Student: The target is a MaoC-like protein from Aerococcus, with this sequence: MEAIYLENCQVGLTFKSRSYHLSEEEAINFAKKYDPQPFHLDKQAAEDSFFKQLCASGWLVTSIMMRLMVESIPFKHGDIGAGVTLNWTKPVYPGDDLHIEGEITDFKPSKSKSDRGIAYVSVKVINQENDVVLENESKVVVFSKDKDFS

The starting minibinder is: GLIIVPVDKDNLQGTMQKMMQAFEAVMEEYLKVFEEEDADEAEEEELLEQLMSLNAQMQANLELMWQAMFAQDEEDQ

In silico complex, binder last:
């Protein structure tokens, strides 16, 4: 996909990532360090929990989303943005294959400077069953193709 | 000066949350300036520098989170 900058940033542009396979080892290793809930670490504890089986930390799913966004949405000047809203809509389990689908949903050019604007990006993390598991809204600063920061 | 969110290597997800919250707060201010034809140019540039700095901090924190997933066992016990 071609790099995205101010002059080619259009509402309705869409993006789709590669598939990321989440292994059980990855899910457990992340949780051990960063989200050590029993239902992310131990299969028996997960069976006894609300989730009923071992599931991945929502923060791991967010980390996967962020990686796939950087890989899949080729902002020329970098992803000067952040996921400002996060909504975990379904559990993610070891063995799931995840990808993102993104769309530029709005664009606001600067009224004070003609070399920049704000792209509004909607991103969904989707599993192998075509279920949305995480929703994100991001705002990204975009610059003119020839913007020089030096 | 620039907003710096100290990295807590024992809580990279919490650090990311703080960085994202700071970014959103600055972005809300930047959008107000962005909508004004008579915006203070120095203020606008300062806010952009804050956004770029926070974004760089988030990118670095994300890289640490990825390293922790795949290679964290080599150095520490």
């Amino acid at each position: 996909m071609e790099a995205i900058y101010l002059e080619n940033c259009q509402v309705g542009l869409t993006f789709k990532s590669r598939s990321y396979h989440l292994s059980e080892e990855e899910a457990i290793n992340f949780a051990k360090k960063y989200d050590p809930q029993p239902f992310h670490l131990d299969k028996q504890a997960a069976e006894d929990s609300f989730f009923k089986q071992l599931c991945a930390s929502g923060w791991l799913v967010t980390s996967i989303m962020m990686r796939l966004m950087v890989e899949s949405i080729p902002f020329k000047h970098g992803d000067i943005g952040a996921g400002v809203t996060l909504n975990w809509t379904k559990p993610v389990y070891p063995g799931d294959d995840l990808h993102i689908e993104g769309e530029i949903t709005d664009f606001k050019p600067s009224k004070s400077k003609s070399d920049r604007g704000i792209a509004y990006v909607s991103v969904k993390v989707i599993n192998q069953e075509n279920d949305v598991v995480l929703e994100n809204e991001s705002k990204v600063v975009v610059f003119s193709k020839d913007k020089d920061f030096s | 000066g620039l907003i710096i969110v100290p990295v807590d290597k024992d809580n990279l997800q919490g650090t990311m949350q703080k960085m994202m919250q700071a970014f959103e707060a600055v972005m809300e201010e930047y959008l107000k300036v962005f909508e004004e034809e008579d915006a203070d140019e120095a203020e606008e540039e300062e806010l952009l520098e804050q956004l770029m700095s926070l974004n760089a901090q988030m990118q670095a924190n994300l890289e640490l989170m990825w390293q922790a997933m795949f290679a964290q066992d080599e150095e520490d016990q």

Tutor: All the structures and binding changes we discuss are computed predictions, not laboratory measurements.

Student: The binder's Met27, in its first helix, rests against the target's Ile118 and Lys139. Does Met27Phe leave predicted binding intact?

Tutor: No, it badly impairs it, and the mutant has no reliable modelled placement. A rigid ring may not fit where flexible methionine does. The starting design remains the incumbent, our best so far.

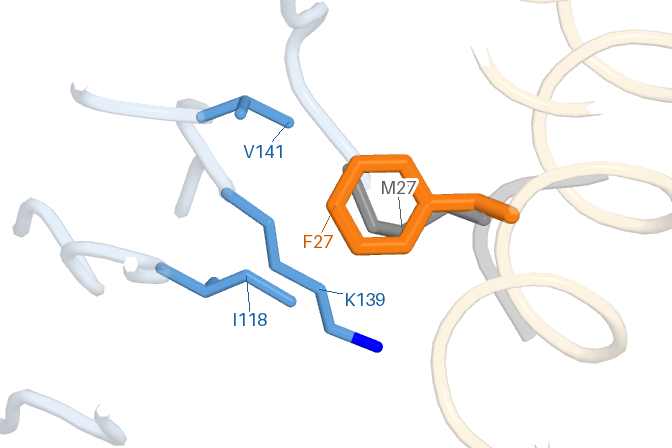
Met27Phe beside the target's Ile118, Lys139 and Val141, with the old side chain gray, the new one orange and target residues blue. In every panel, a dashed line is a polar contact in that particular model; some don't hold up in repeat predictions, and the text doesn't count them.

Student: In the binder's second helix, Glu44 hydrogen-bonds to target Ser112 and touches Lys113, while Asn55 contacts target Ile80 and hydrogen-bonds to the backbone of Asp79 and Gly81. Would Glu44Asp with Asn55Ser be preferred over the incumbent?

Tutor: Yes, it is predicted to bind better and becomes the incumbent. Asp44 trades the Ser112 bond for a salt bridge with target Arg116, and Ser55 keeps the Asp79 and Ile80 contacts but loses Gly81. The new charge pair may help, but neither edit can be credited separately.

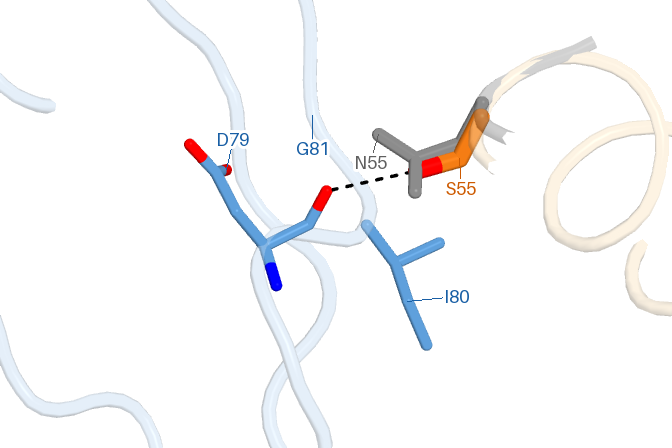
Asn55Ser beside the target's Asp79, Ile80 and Gly81.

Student: Binder Leu48, in the second helix, lies against target Phe143. Could Leu48Asp give a tighter modelled hold?

Tutor: No, a far looser one. Asp48 forms a salt bridge with target Arg116, but the Phe143 contact goes and several first-helix contacts shift. The charge pair probably cannot repay the loss of hydrophobic packing.

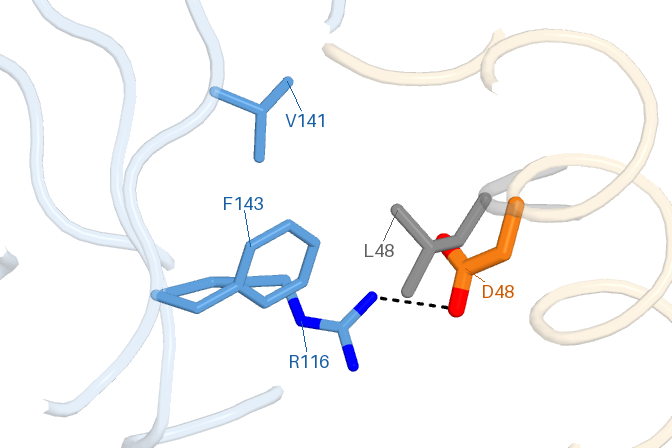
Leu48Asp with the target's Arg116, Val141 and Phe143.

Student: Further along, binder Leu62 touches Ser63 and Met66 in a target helix. Is predicted binding preserved with Leu62Asn?

Tutor: Preserved and improved, so this mutant is the new incumbent. Asn62 keeps both contacts and hydrogen-bonds to the side chain and backbone of Ser63, while binder Met69 gains a backbone hydrogen bond to target Asn29. The amide likely satisfies polar groups that leucine could only cover.

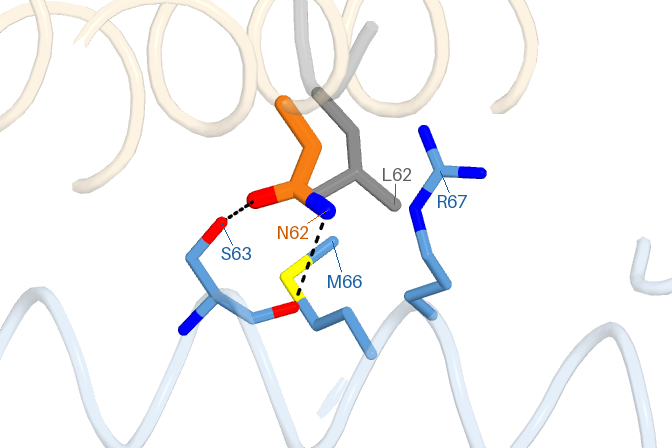
Leu62Asn with the target's Ser63, Met66 and Arg67.

Student: Binder Ala68, late in the second helix, nestles against target Phe30 and Tyr34. Should Ala68Thr be considered a gain-of-binding mutant?

Tutor: No, it is predicted to lose binding. Thr68 makes hydrogen bonds with target Lys33 and Tyr34 but leaves Phe30, and binder Met69 loses target Tyr20, Glu26 and Asn29. The branched side chain may nudge this end of the helix out of place.

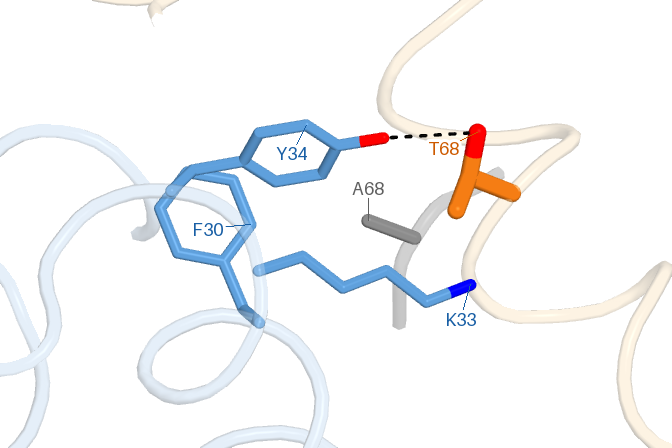
Ala68Thr beside the target's Phe30, Lys33 and Tyr34.

Student: Binder Glu24, in the first helix, touches target Val84 and forms a salt bridge with Lys139, which Met27 also contacts. Does Glu24Gln with Met27Phe help or hurt?

Tutor: It hurts predicted binding greatly. Gln24 keeps Val84 but loses the salt bridge. Phe27 reaches target Ile118 and Lys139, yet binder Tyr30 and Leu31 lose their respective contacts with them, suggesting crowding. Met27Phe fares badly alone, so the cost of Gln24 is unclear.

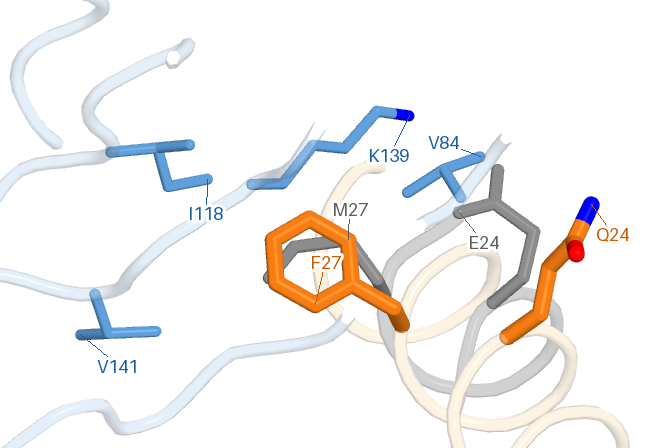
Met27Phe and Glu24Gln with the target's Val84, Ile118, Lys139 and Val141.

Student: Ala39, in the loop between the binder's helices, only grazes target Ser112. Does Ala39Glu leave binding intact?

Tutor: No, predicted binding falls sharply. Glu39 finds no lasting partner, and binder Glu37 loses target Lys111. Those small changes don't explain so large a drop.

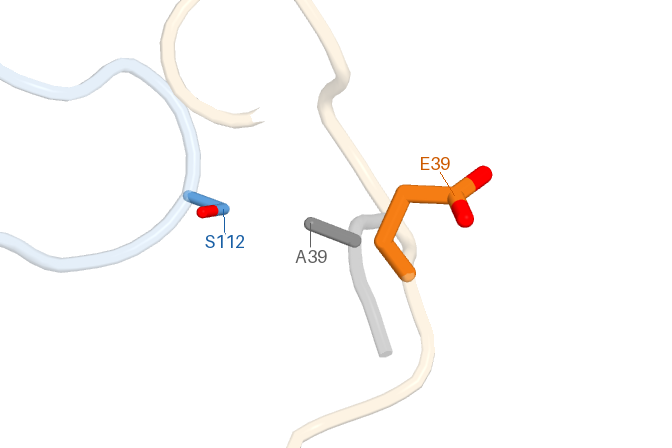
Ala39Glu near the target's Ser112.

Student: Binder Phe34, near the end of the first helix, sits among target Lys108, Pro109, Ser110, Arg116, Gly117 and Ile118, with a backbone hydrogen bond to Lys111. Would Phe34Arg be preferred over the incumbent?

Tutor: No, the incumbent is predicted to bind far better, and the mutant's position on the target is uncertain. Arginine probably fills this niche poorly and brings positive charge into an already basic region.

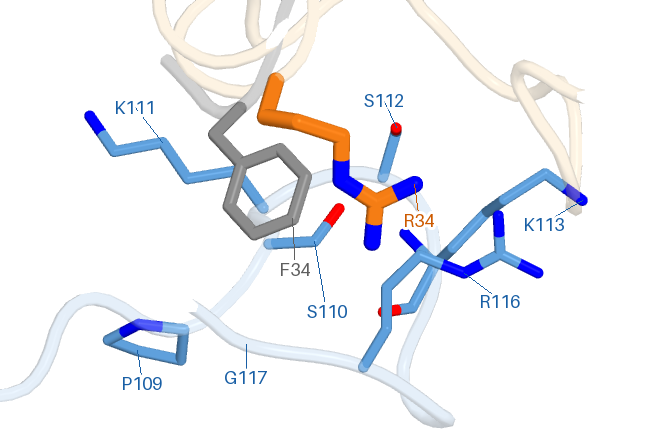
Phe34Arg laid onto the incumbent's pose, with target residues including Pro109, Lys111, Arg116 and Gly117.

Student: Binder Phe70, late in the second helix, touches target Glu26, and Met27 still meets target Ile118 and Lys139. Could Met27Phe with Phe70Lys tighten the hold?

Tutor: No, the modelled hold is much looser. Lys70 gains a salt bridge with Glu26 and a hydrogen bond to target Tyr20. Phe27 keeps methionine's partners, but binder Tyr30 and Leu31 again lose contacts, as does Glu24. Phe27 is the likely cause, leaving the worth of Lys70 unknown.

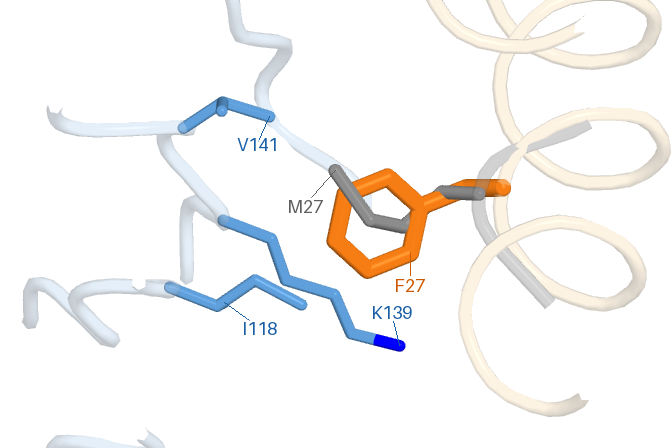
Met27Phe with the target's Ile118, Lys139 and Val141.

Student: Binder Phe23, in the first helix, covers target Ile80, Gly81 and Ala82. Is binding preserved with Phe23Ser?

Tutor: Yes, essentially preserved in the prediction, though the incumbent stays. Ser23 keeps Ala82 and hydrogen-bonds to the Gly81 backbone, as binder Ser55 now does too. Bonds to this strand's edge may offset the lost packing.

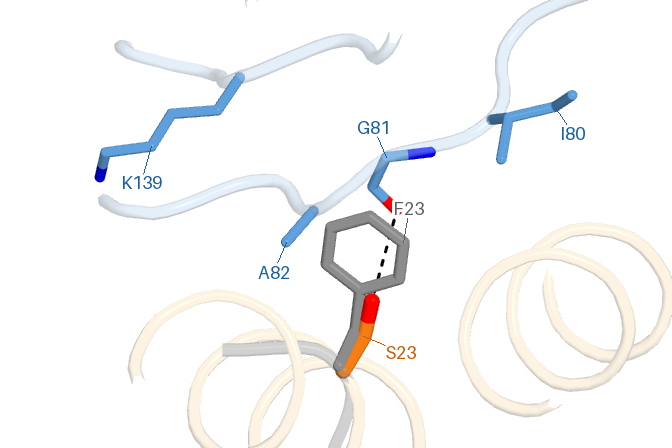
Phe23Ser beside the target's Ile80, Gly81, Ala82 and Lys139.

Student: Binder Asp44 touches target Lys113 and pairs with Arg116, while Asn62 hydrogen-bonds to target Ser63 and touches Met66. Should Asp44Leu with Asn62Leu count as a gain in binding?

Tutor: No, predicted binding drops steeply, and no dependable arrangement of the complex emerges. Restoring Leu62 undoes an earlier gain, but designs carrying it still dock. That suggests leucine at 44, unable to pair with the basic residues, adds damage of its own.

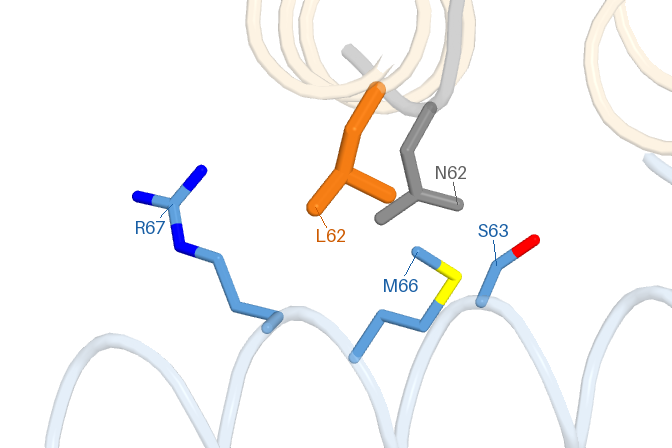
Asn62Leu beside the target's Ser63, Met66 and Arg67.

Student: Lys9, in a loop before the binder's first helix, just brushes target Tyr34. Does Lys9Glu help or hurt?

Tutor: Neither, by prediction, so the incumbent stands. Glu9 is just as marginal a contact, which probably explains why reversing the charge matters so little.

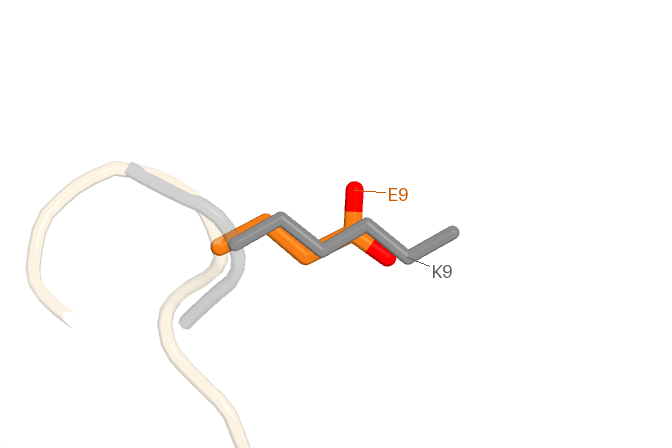
Lys9Glu, with no target residue close enough to be drawn.

Student: Binder Phe23 covers target Ile80 through Ala82, and Glu36, in the connecting loop, skims target Lys111 and Ser112. Does Phe23Arg with Glu36Val leave binding intact?

Tutor: No, it is expected to impair it severely. Val36 remains peripheral. Arg23 hydrogen-bonds to the Gly81 backbone and touches Ala82, while binder Glu24, Tyr30 and Ser55 lose packing contacts. Serine makes that same bond harmlessly, so arginine's bulk or charge may be at fault, but Val36 could be too.

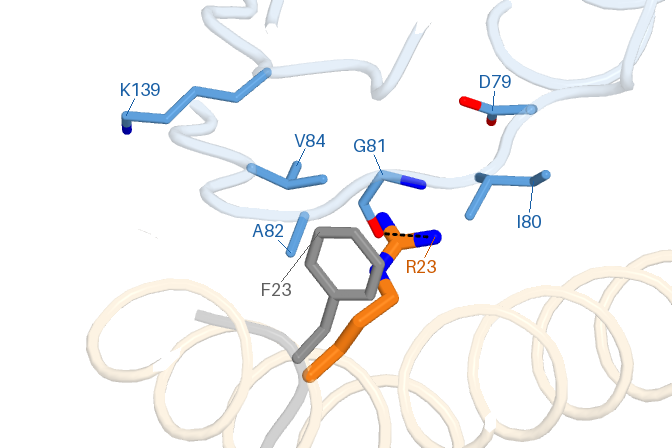
Phe23Arg with target residues including Ile80, Gly81, Ala82 and Lys139.

Student: Binder Met69, in the second helix, reaches target Tyr20, Glu26, Phe30 and Leu60, with a backbone hydrogen bond to Asn29. Would Met69Leu be preferred over the incumbent?

Tutor: No, the incumbent is predicted to bind better. Leu69 loses Tyr20 and Asn29, and binder Phe70 slips off Glu26. Shorter, branched leucine apparently cannot span the pocket as methionine does.

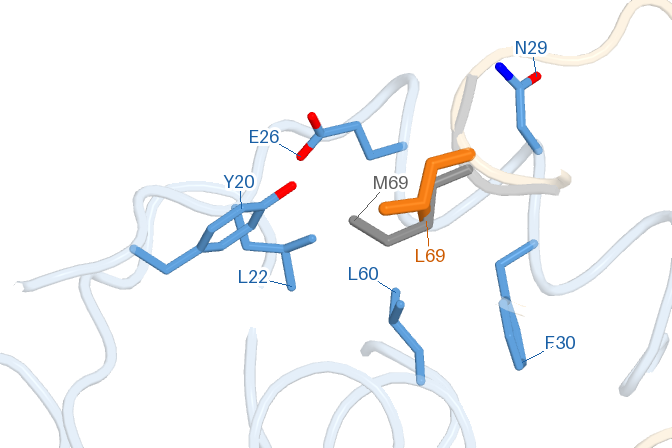
Met69Leu among the target's Tyr20, Leu22, Glu26, Asn29, Phe30 and Leu60.

Student: Nearby, binder Trp66 lies across target Tyr20, Ser63, Ile64 and Arg67. Could Trp66Met give a tighter hold?

Tutor: No, the modelled hold stays similar, and the edit is not kept. Methionine retains all but Tyr20, although binder Glu63 loses its salt bridge with target Arg67, and Gln59 its bond to target Asp79. A flexible hydrophobic chain seems to cover enough of this surface.

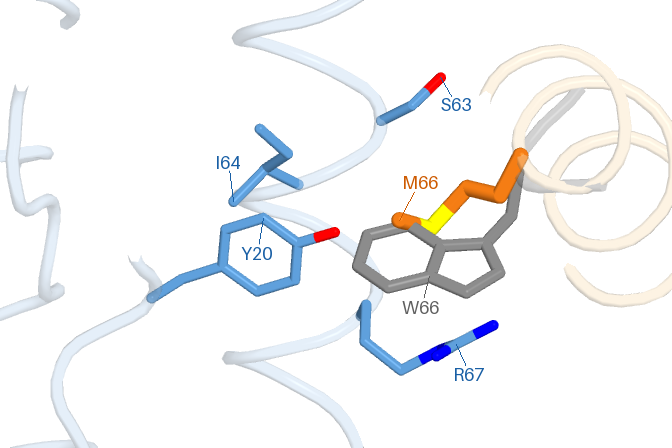
Trp66Met with the target's Tyr20, Ser63, Ile64 and Arg67.

Student: Binder Phe34 occupies the niche around target Pro109 and Ile118, its backbone bonded to Lys111. Is binding preserved with Phe34Trp?

Tutor: No, predicted binding is greatly reduced. Trp34 keeps most of the packing but loses Lys108 and that backbone bond, while binder Tyr30 and Glu37 lose contacts too. The larger ring probably pries the chains apart. Together with the arginine result, this suggests a site closely fitted to phenylalanine.

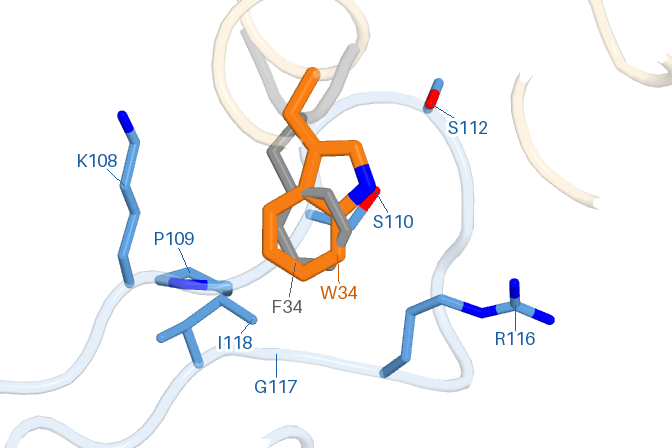
Phe34Trp among target residues including Lys108, Pro109, Ser110, Arg116 and Ile118.

Student: Which design is best overall?

Tutor: The one carrying Glu44Asp, Asn55Ser and Leu62Asn. It is predicted to bind far better than the start, with a confidently modelled interface. Its sequence is: GLIIVPVDKDNLQGTMQKMMQAFEAVMEEYLKVFEEEDADEAEDEELLEQLMSLSAQMQANNELMWQAMFAQDEEDQ

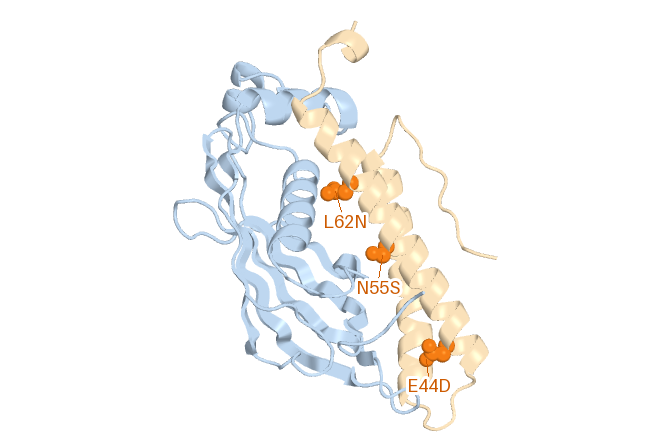
The whole final complex, with the target pale blue, the binder pale orange and side chains that differ from the start as orange spheres.

Student: What does this target want from a binder?

Tutor: The predictions favor well-fitted hydrophobic anchors: Phe34 in the niche by target Pro109 and Ile118, Met27 against target Ile118 and Lys139, Leu48 on target Phe143, and Met69 reaching toward target Tyr20 and Leu60. Binder position 68 does better with small alanine than with threonine.

They also favor polar groups with ready partners, most clearly Asn62 facing target Ser63. Asp44 near target Arg116 and Ser55 by the target's Asp79 backbone are supported only as a pair. There is some freedom elsewhere, since binder position 9 accepts glutamate, 23 serine and 66 methionine.

The predictions weigh against phenylalanine at 27, tryptophan or arginine at 34, leucine at 69 and glutamate at 39. They also discourage giving up snug packing just to add a salt bridge or hydrogen bond, as aspartate at 48 and threonine at 68 do.